Student: How can a small protein grip a site that combines a strand's hydrogen-bonding backbone, greasy leucines and scattered acidic groups? The target is a putative restriction endonuclease domain-containing protein from the Bacteroidota/Chlorobiota group.

Its sequence is: MPTTTTAKEEHQKRWQEIVGDPLLSDLPYKTETNHRGQIVLSPHQFSHSQLQRAIQKKLDAVMAGGEVFPECPITTGKGVRQADVTWASESRVRKMEGAGDPPTVAPEICIEVMSGSNDWDEMKEKRELYREAGAEEVWIVTEDGDVHFFAEEELQASGIAKEFPSEL

The starting 68-residue minibinder is: GIKEYTEDEFVAKYMKHPDDEFPVDVVKSDDPNDTYLKIVSKDTKLKPGQQAFIKKTPKGHTFLVEDQ

Predicted structure:
């Protein structure tokens, strides 16, 4: 009975097709897939890149261990999502290495930098998907540099990166 | 006809918000070195009867807008 393919396995296969096509994988966009495996493109902005760099730098400064990954792809039940910045403990990295490519297990912290449209409903859906994949916290960073920390509910501060500021 | 745009030109003319993400469908090409991605987003400034594509080649990409 080993021939049944789960939705997540189908999304992993679809992703490998995309990254394996040099014409598709070389596009200068953030690339994700939706629940039907359709390619979803997000244009880049320099201010978005500056915020991602600032977040990575601050995580490196406040975390004693673990690893920071930019643009980390995560296989969810509704397609592959790329978290803008993530932090994973050493043990979580090992679980992720065993969970396929892209992994079906998320880092403990997944961070999204909002676009200028401020669509919180779309951010709520991403938060739920990362949480279902095993993220303990999902952070949303606005273009102004405000940091919103979420577990089940919004937190005043991260329980994992305790010294991370709520303003960048 | 078909008009060709740079990314900056296309975004300025046809995107409602420059940050909006958009779904695309891969379109089959007779040339194996070219890929066309049909832009299927509802949040563009395309007029009825216009279709937009990204044309990706090994050397880069451009945007095409086809008028009826």
């Amino acid at each position: 009975m080993p021939t049944t393919t789960t939705a997540k396995e189908e999304h992993q296969k679809r992703w490998q097709e995309i990254v394996g096509d040099p014409l598709l994988s070389d596009l200068p966009y953030k690339t994700e897939t939706n629940h039907r495996g359709q390619i979803v493109l997000s244009p880049h902005q320099f201010s978005h890149s500056q915020l991602q760099r600032a977040i990575q730098k601050k995580l490196d400064a406040v975390m004693a261990g673990g690893e920071v990954f930019p643009e980390c792809p995560i296989t969810t039940g509704k397609g592959v999502r790329q978290a803008d910045v993530t932090w994973a403990s050493e043990s979580r990295v090992r679980k992720m290495e065993g969970a396929g490519d892209p992994p079906t297990v998320a880092p403990e912290i997944c961070i999204e930098v909002m676009s200028g449209s401020n669509d919180w409903d779309e951010m709520k859906e991403k938060r739920e998907l990362y949480r279902e994949a095993g993220a303990e916290e999902v952070w949303i960073v606005t273009e102004d540099g405000d940091v919103h920390f979420f577990a089940e509910e919004e937190l005043q501060a991260s329980g994992i990166a305790k010294e991370f500021p709520s303003e960048l | 006809g078909i008009k060709e745009y740079t990314e900056d030109e296309f975004v300025a003319k046809y995107m409602k918000h420059p940050d909006d993400e958009f779904p695309v469908d891969v379109v089959k090409s007779d040339d194996p070195n070219d890929t066309y991605l049909k832009i299927v987003s509802k949040d563009t400034k395309l007029k009825p009867g216009q279709q937009a594509f990204i044309k990706k080649t090994p050397k880069g990409h451009t945007f095409l807008v086809e008028d009826q």

Tutor: The structures and outcomes here are all predictions, with no binding measurements behind them. Initially, binder F22 and V24 pair backbone to backbone with target L41 and I39. Binder T35, L37, K56, P58 and H61 cover the patch formed by target L23, L24, L27 and P28. Each variant is compared with its parent, the best design so far.

Student: What does V40->N + K56->L + H61->L do to the binder?

Tutor: It is predicted to be harmful, so the parent stays. On a binder strand, L56 keeps target L27 but loses lysine's contact with L23 and salt bridge to D26. Binder position 61 still meets target P28, and loop position 40 still grazes target Q38. The losses at 56 may be responsible, but that replacement isn't isolated.

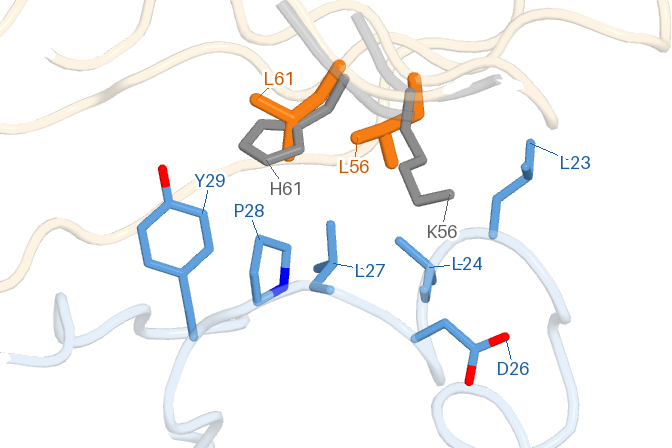
K56->L + H61->L near target L23, D26, L27 and P28, with old side chains gray, new ones orange and target residues blue. The close-ups each come from a single predicted structure, whose polar contacts are dashed; some don't hold up in repeat predictions, and the text doesn't count them.

Student: And P23->V?

Tutor: This is predicted to be helpful and becomes the parent. Proline only skims the target from the binder's pairing strand, whereas valine rests against target Q38. Valine's preference for strands may contribute. Nearby contacts rearrange, and binder D25 loses its hydrogen bond to Q38.

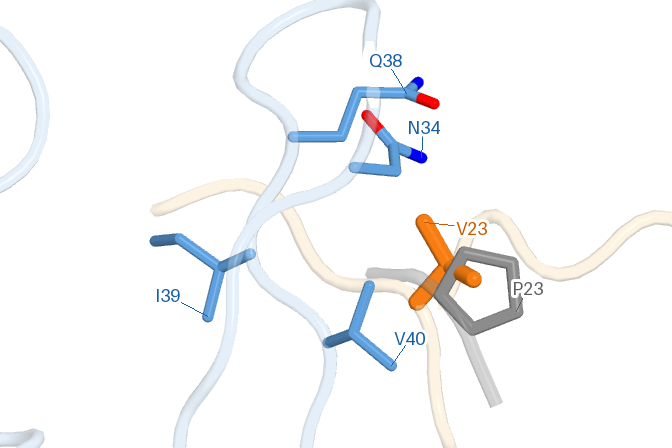
P23->V beside target Q38, I39 and V40.

Student: What about E21->W?

Tutor: It is predicted to be very harmful. This loop glutamate touches target V40 and hydrogen-bonds to S42, though it lies near acidic E32. Tryptophan reaches target E122 but loses the hydrogen bond. Its bulk may suit this spot poorly.

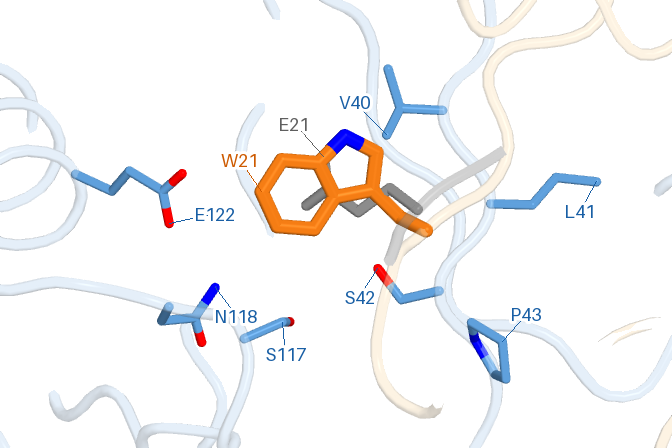
E21->W with target V40, S42 and E122.

Student: And E21->T?

Tutor: Threonine is predicted to be harmless, without improving on the parent. It contacts target V40, L41 and S42. It also lacks the S42 hydrogen bond, which suggests that size is tryptophan's problem.

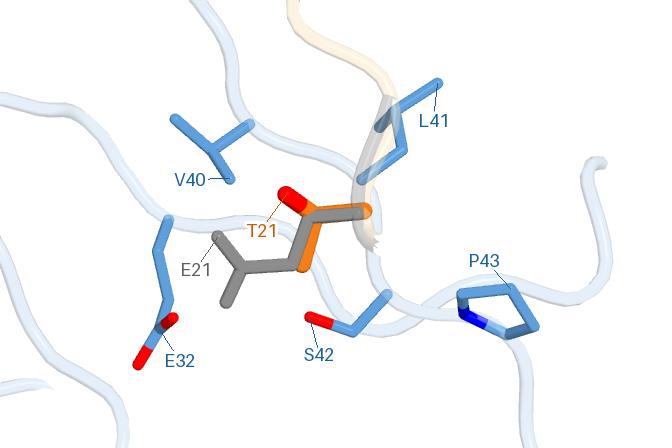
E21->T with target E32, V40, L41 and S42.

Student: How does F22->G + I54->Y fare?

Tutor: The pair is predicted to be severely harmful. Glycine preserves backbone pairing with target L41 but removes the ring lying against Y29, L41 and P43. On another binder strand, Y54 gains contact with target L27 and Y29. Losing the ring and loosening the pairing strand probably outweigh that, although the tyrosine could also contribute to the harm.

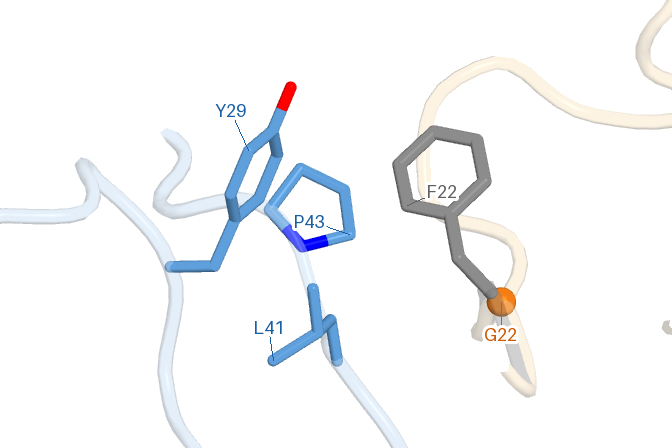
F22->G opposite target Y29, L41 and P43.

Student: What of E7->I + E21->F + V23->L?

Tutor: Together they are predicted to be harmful. In the binder's helix, I7 touches target P28 and Y29 but cannot keep glutamate's hydrogen bond to Y29. Binder F21 loses target S42, and binder L23 moves from target Q38 to V40. Trading polar bonds for greasy contacts may be costly, but the blame can't be divided.

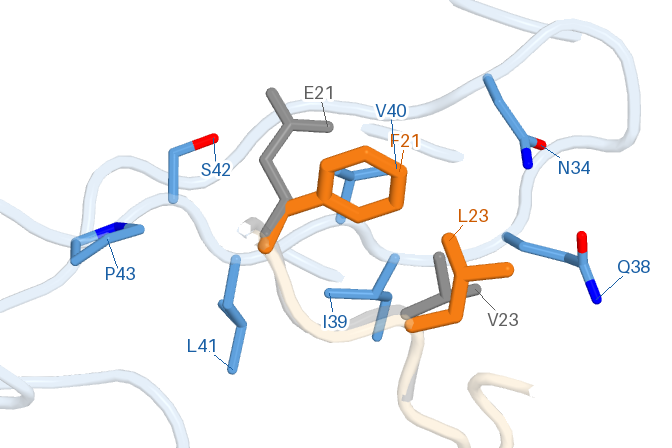
E21->F + V23->L along target Q38, V40 and S42.

Student: Does Y36->F matter?

Tutor: It is predicted to be harmless, and isn't kept. With or without its hydroxyl, this strand residue only brushes target L23.

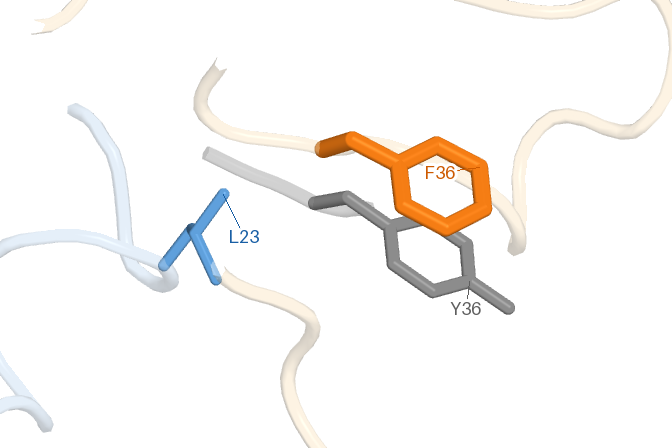
Y36->F near target L23.

Student: What happens with D19->N + F22->Y + K56->V?

Tutor: This variant is predicted to be helpful, and all three replacements carry forward. Binder loop residue N19 hydrogen-bonds to target Q45 instead of G116, and removes a negative charge near E143. Binder Y22 keeps the backbone pairing and a ring against target Y29 and L41. Binder V56 gives up the salt bridge to target D26 but lies against L23 and L27, plausible partners for a nonpolar side chain. The credit belongs to the group.

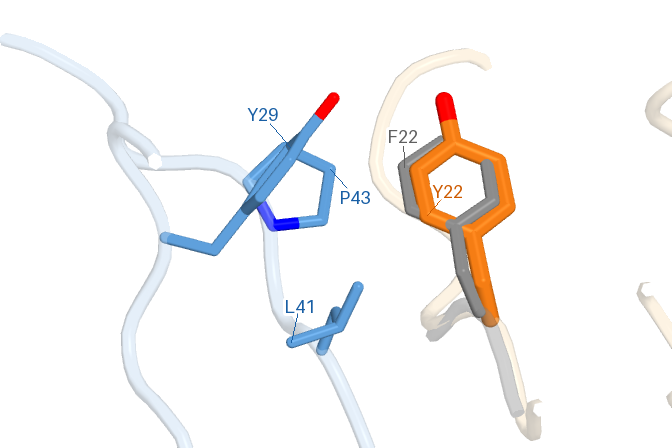
F22->Y against target Y29, L41 and P43.

Student: And E21->W + V24->M?

Tutor: That is predicted to be strongly harmful. The binder shifts, and its W21 takes over Y22's pairing with target L41 and contact with Y29. Binder M24 loses valine's backbone bond to target I39 and merely grazes Q38. The strand appears to slip out of register, perhaps because tryptophan competes for the aromatic site.

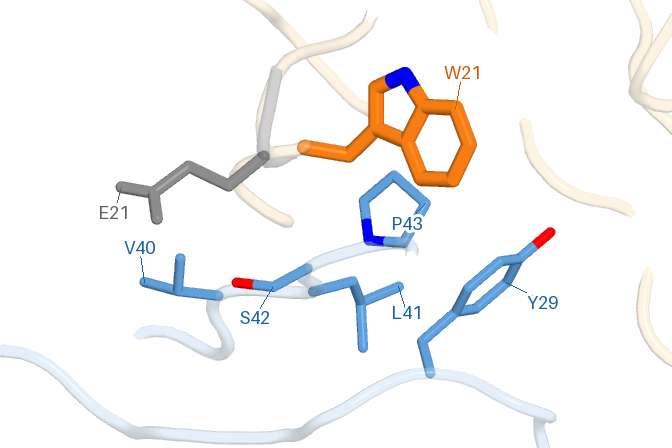
E21->W among target Y29, V40, L41 and P43.

Student: How about N33->E + H61->R?

Tutor: These are predicted to be harmless, leaving the parent in place. On its binder strand, arginine loses target L27 but preserves histidine's contact with P28 and hydrogen bond to Y29. Binder loop position 33 hardly reaches target L23 either way.

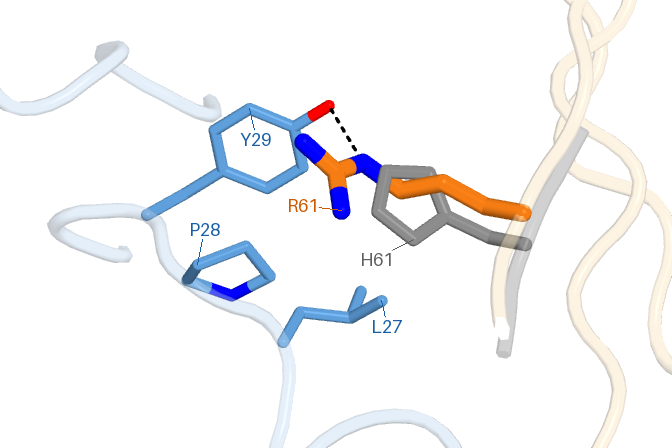
H61->R beside target L27, P28 and Y29.

Student: What does K3->R + N19->D bring?

Tutor: It is predicted to be harmless, and isn't adopted. Binder strand position 3 has no lasting target contact. Binder D19 adds hydrogen bonds to target S115, G116 and S117, but repulsion from E143 may offset them.

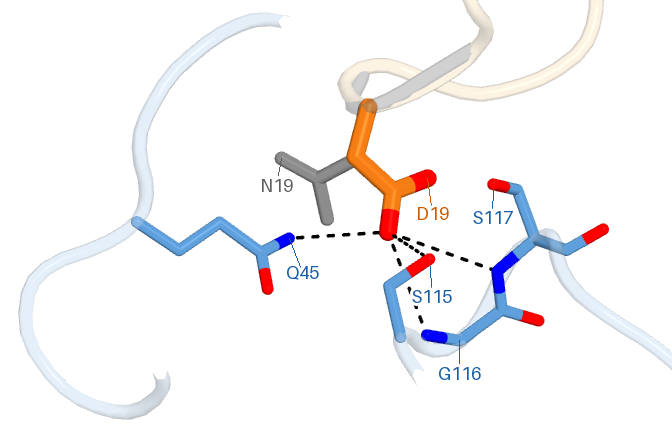
N19->D with target Q45, S115, G116 and S117.

Student: And N19->I + E21->L + T35->Y?

Tutor: The combination is predicted to be harmful. Binder I19 still touches target Q45 but loses the hydrogen bond, while binder L21 stays against target V40. Binder strand residue Y35 gains a hydrogen bond to target D21 and contacts with L23 and L24. Greasier loop residues might cost more than those additions supply, though their separate effects are unknown.

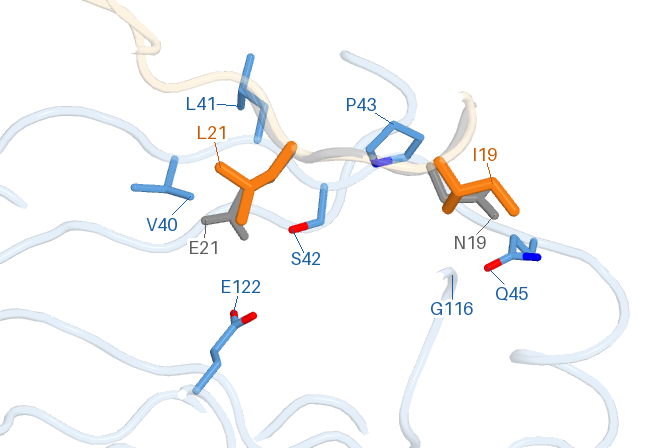
E21->L + N19->I near target V40, S42 and Q45.

Student: What about N19->D alone?

Tutor: Alone it is predicted to be harmless, and asparagine stays. Aspartate exchanges the hydrogen bond to target Q45 for bonds to S115, G116 and S117, again near E143. This suggests that the earlier triple replacement owes its gain more to binder Y22, V56 or both.

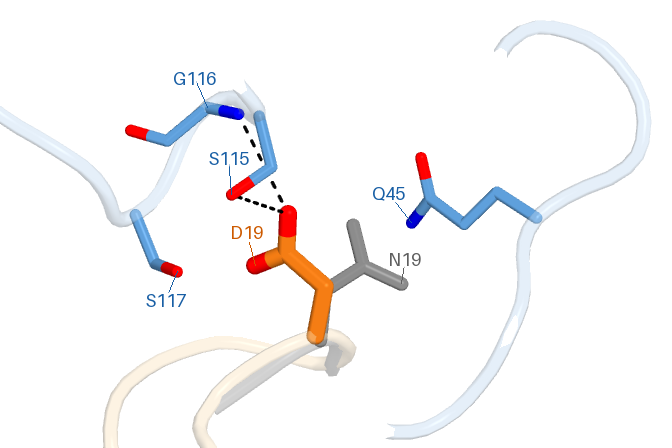
N19->D facing target Q45, S115, G116 and S117.

Student: How does E21->P + D34->I do?

Tutor: It is predicted to be helpful, making it the new parent. Proline keeps contact with target V40, removes a negative charge near E32 and may stiffen the loop entering the binder's pairing strand. Binder loop position 34 still scarcely meets target L23, while binder K28 gains a salt bridge to target D21. Either replacement could matter. Charge removal at 21 seems insufficient by itself, since threonine gives no gain.

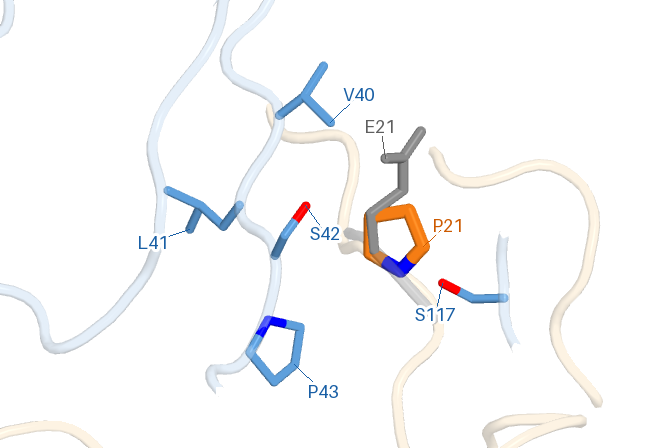
E21->P beside target V40, L41 and S42.

Student: And D20->A?

Tutor: Alanine is predicted to be harmless, but isn't retained. This loop position is barely within reach of target P43 and S117, before or after. The salt bridge from binder K28 disappears, so it is probably dispensable.

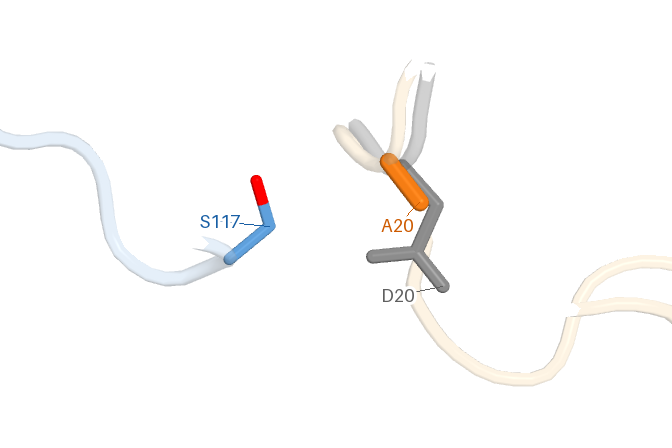
D20->A near target S117.

Student: What does N19->D do in this parent?

Tutor: Again it is predicted to be harmless, and the parent stands. Asparagine here simply rests on target Q45. Aspartate hydrogen-bonds to target Q45, S115 and G116, but nearby E143 and the cost of shedding water may cancel the benefit.

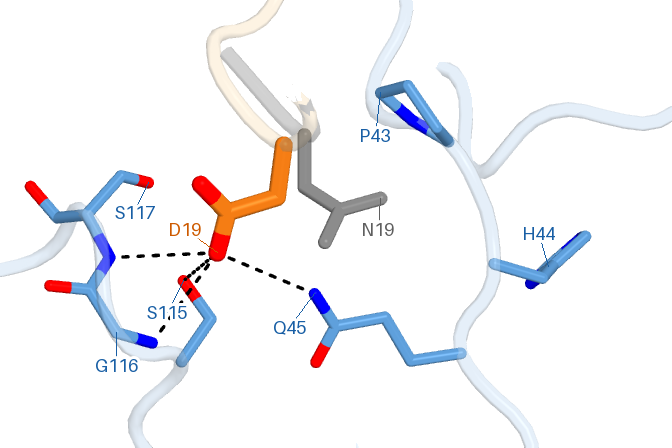
N19->D among target Q45, S115 and G116.

Student: Which design comes out best overall?

Tutor: The one carrying P23->V, D19->N + F22->Y + K56->V, and E21->P + D34->I. It is predicted to be far better than the start, with a confidently modelled interface.

Its sequence is: GIKEYTEDEFVAKYMKHPNDPYVVDVVKSDDPNITYLKIVSKDTKLKPGQQAFIKVTPKGHTFLVEDQ

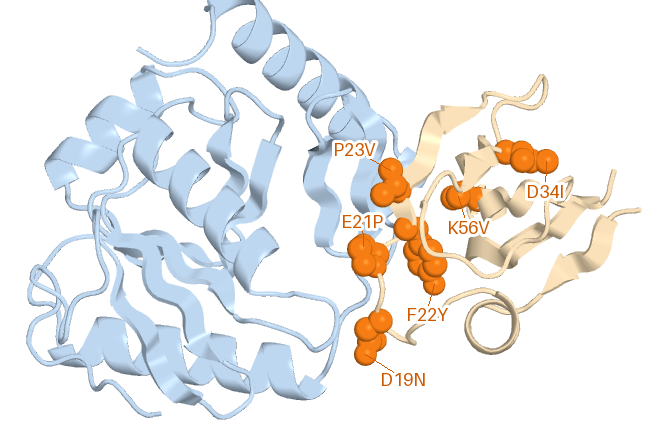
The final complex, with the target pale blue, the binder pale orange and side chains that differ from the start as orange spheres.

Student: So what does this target want from a binder?

Tutor: The predictions favor a strand pairing with target L41 and I39 through binder positions 22 and 24. That strand has an aromatic ring at 22 against target Y29 and L41, valine at 23 against target Q38, and valine at 24. A compact residue suits binder position 21, with proline in the best design.

Alongside, nonpolar binder L37, V56 and P58 cover the target's leucines, while binder E7 and H61 hydrogen-bond to target Y29, with arginine tolerated at 61. Binder position 19 accepts asparagine or aspartate, and extra hydrogen bonds there bring no predicted gain.

The predictions argue against tryptophan at binder position 21. With less certainty, because those replacements come in groups, they also disfavor other large greasy residues there, removing the ring at 22, methionine at 24, and nonpolar residues at 7 or 19.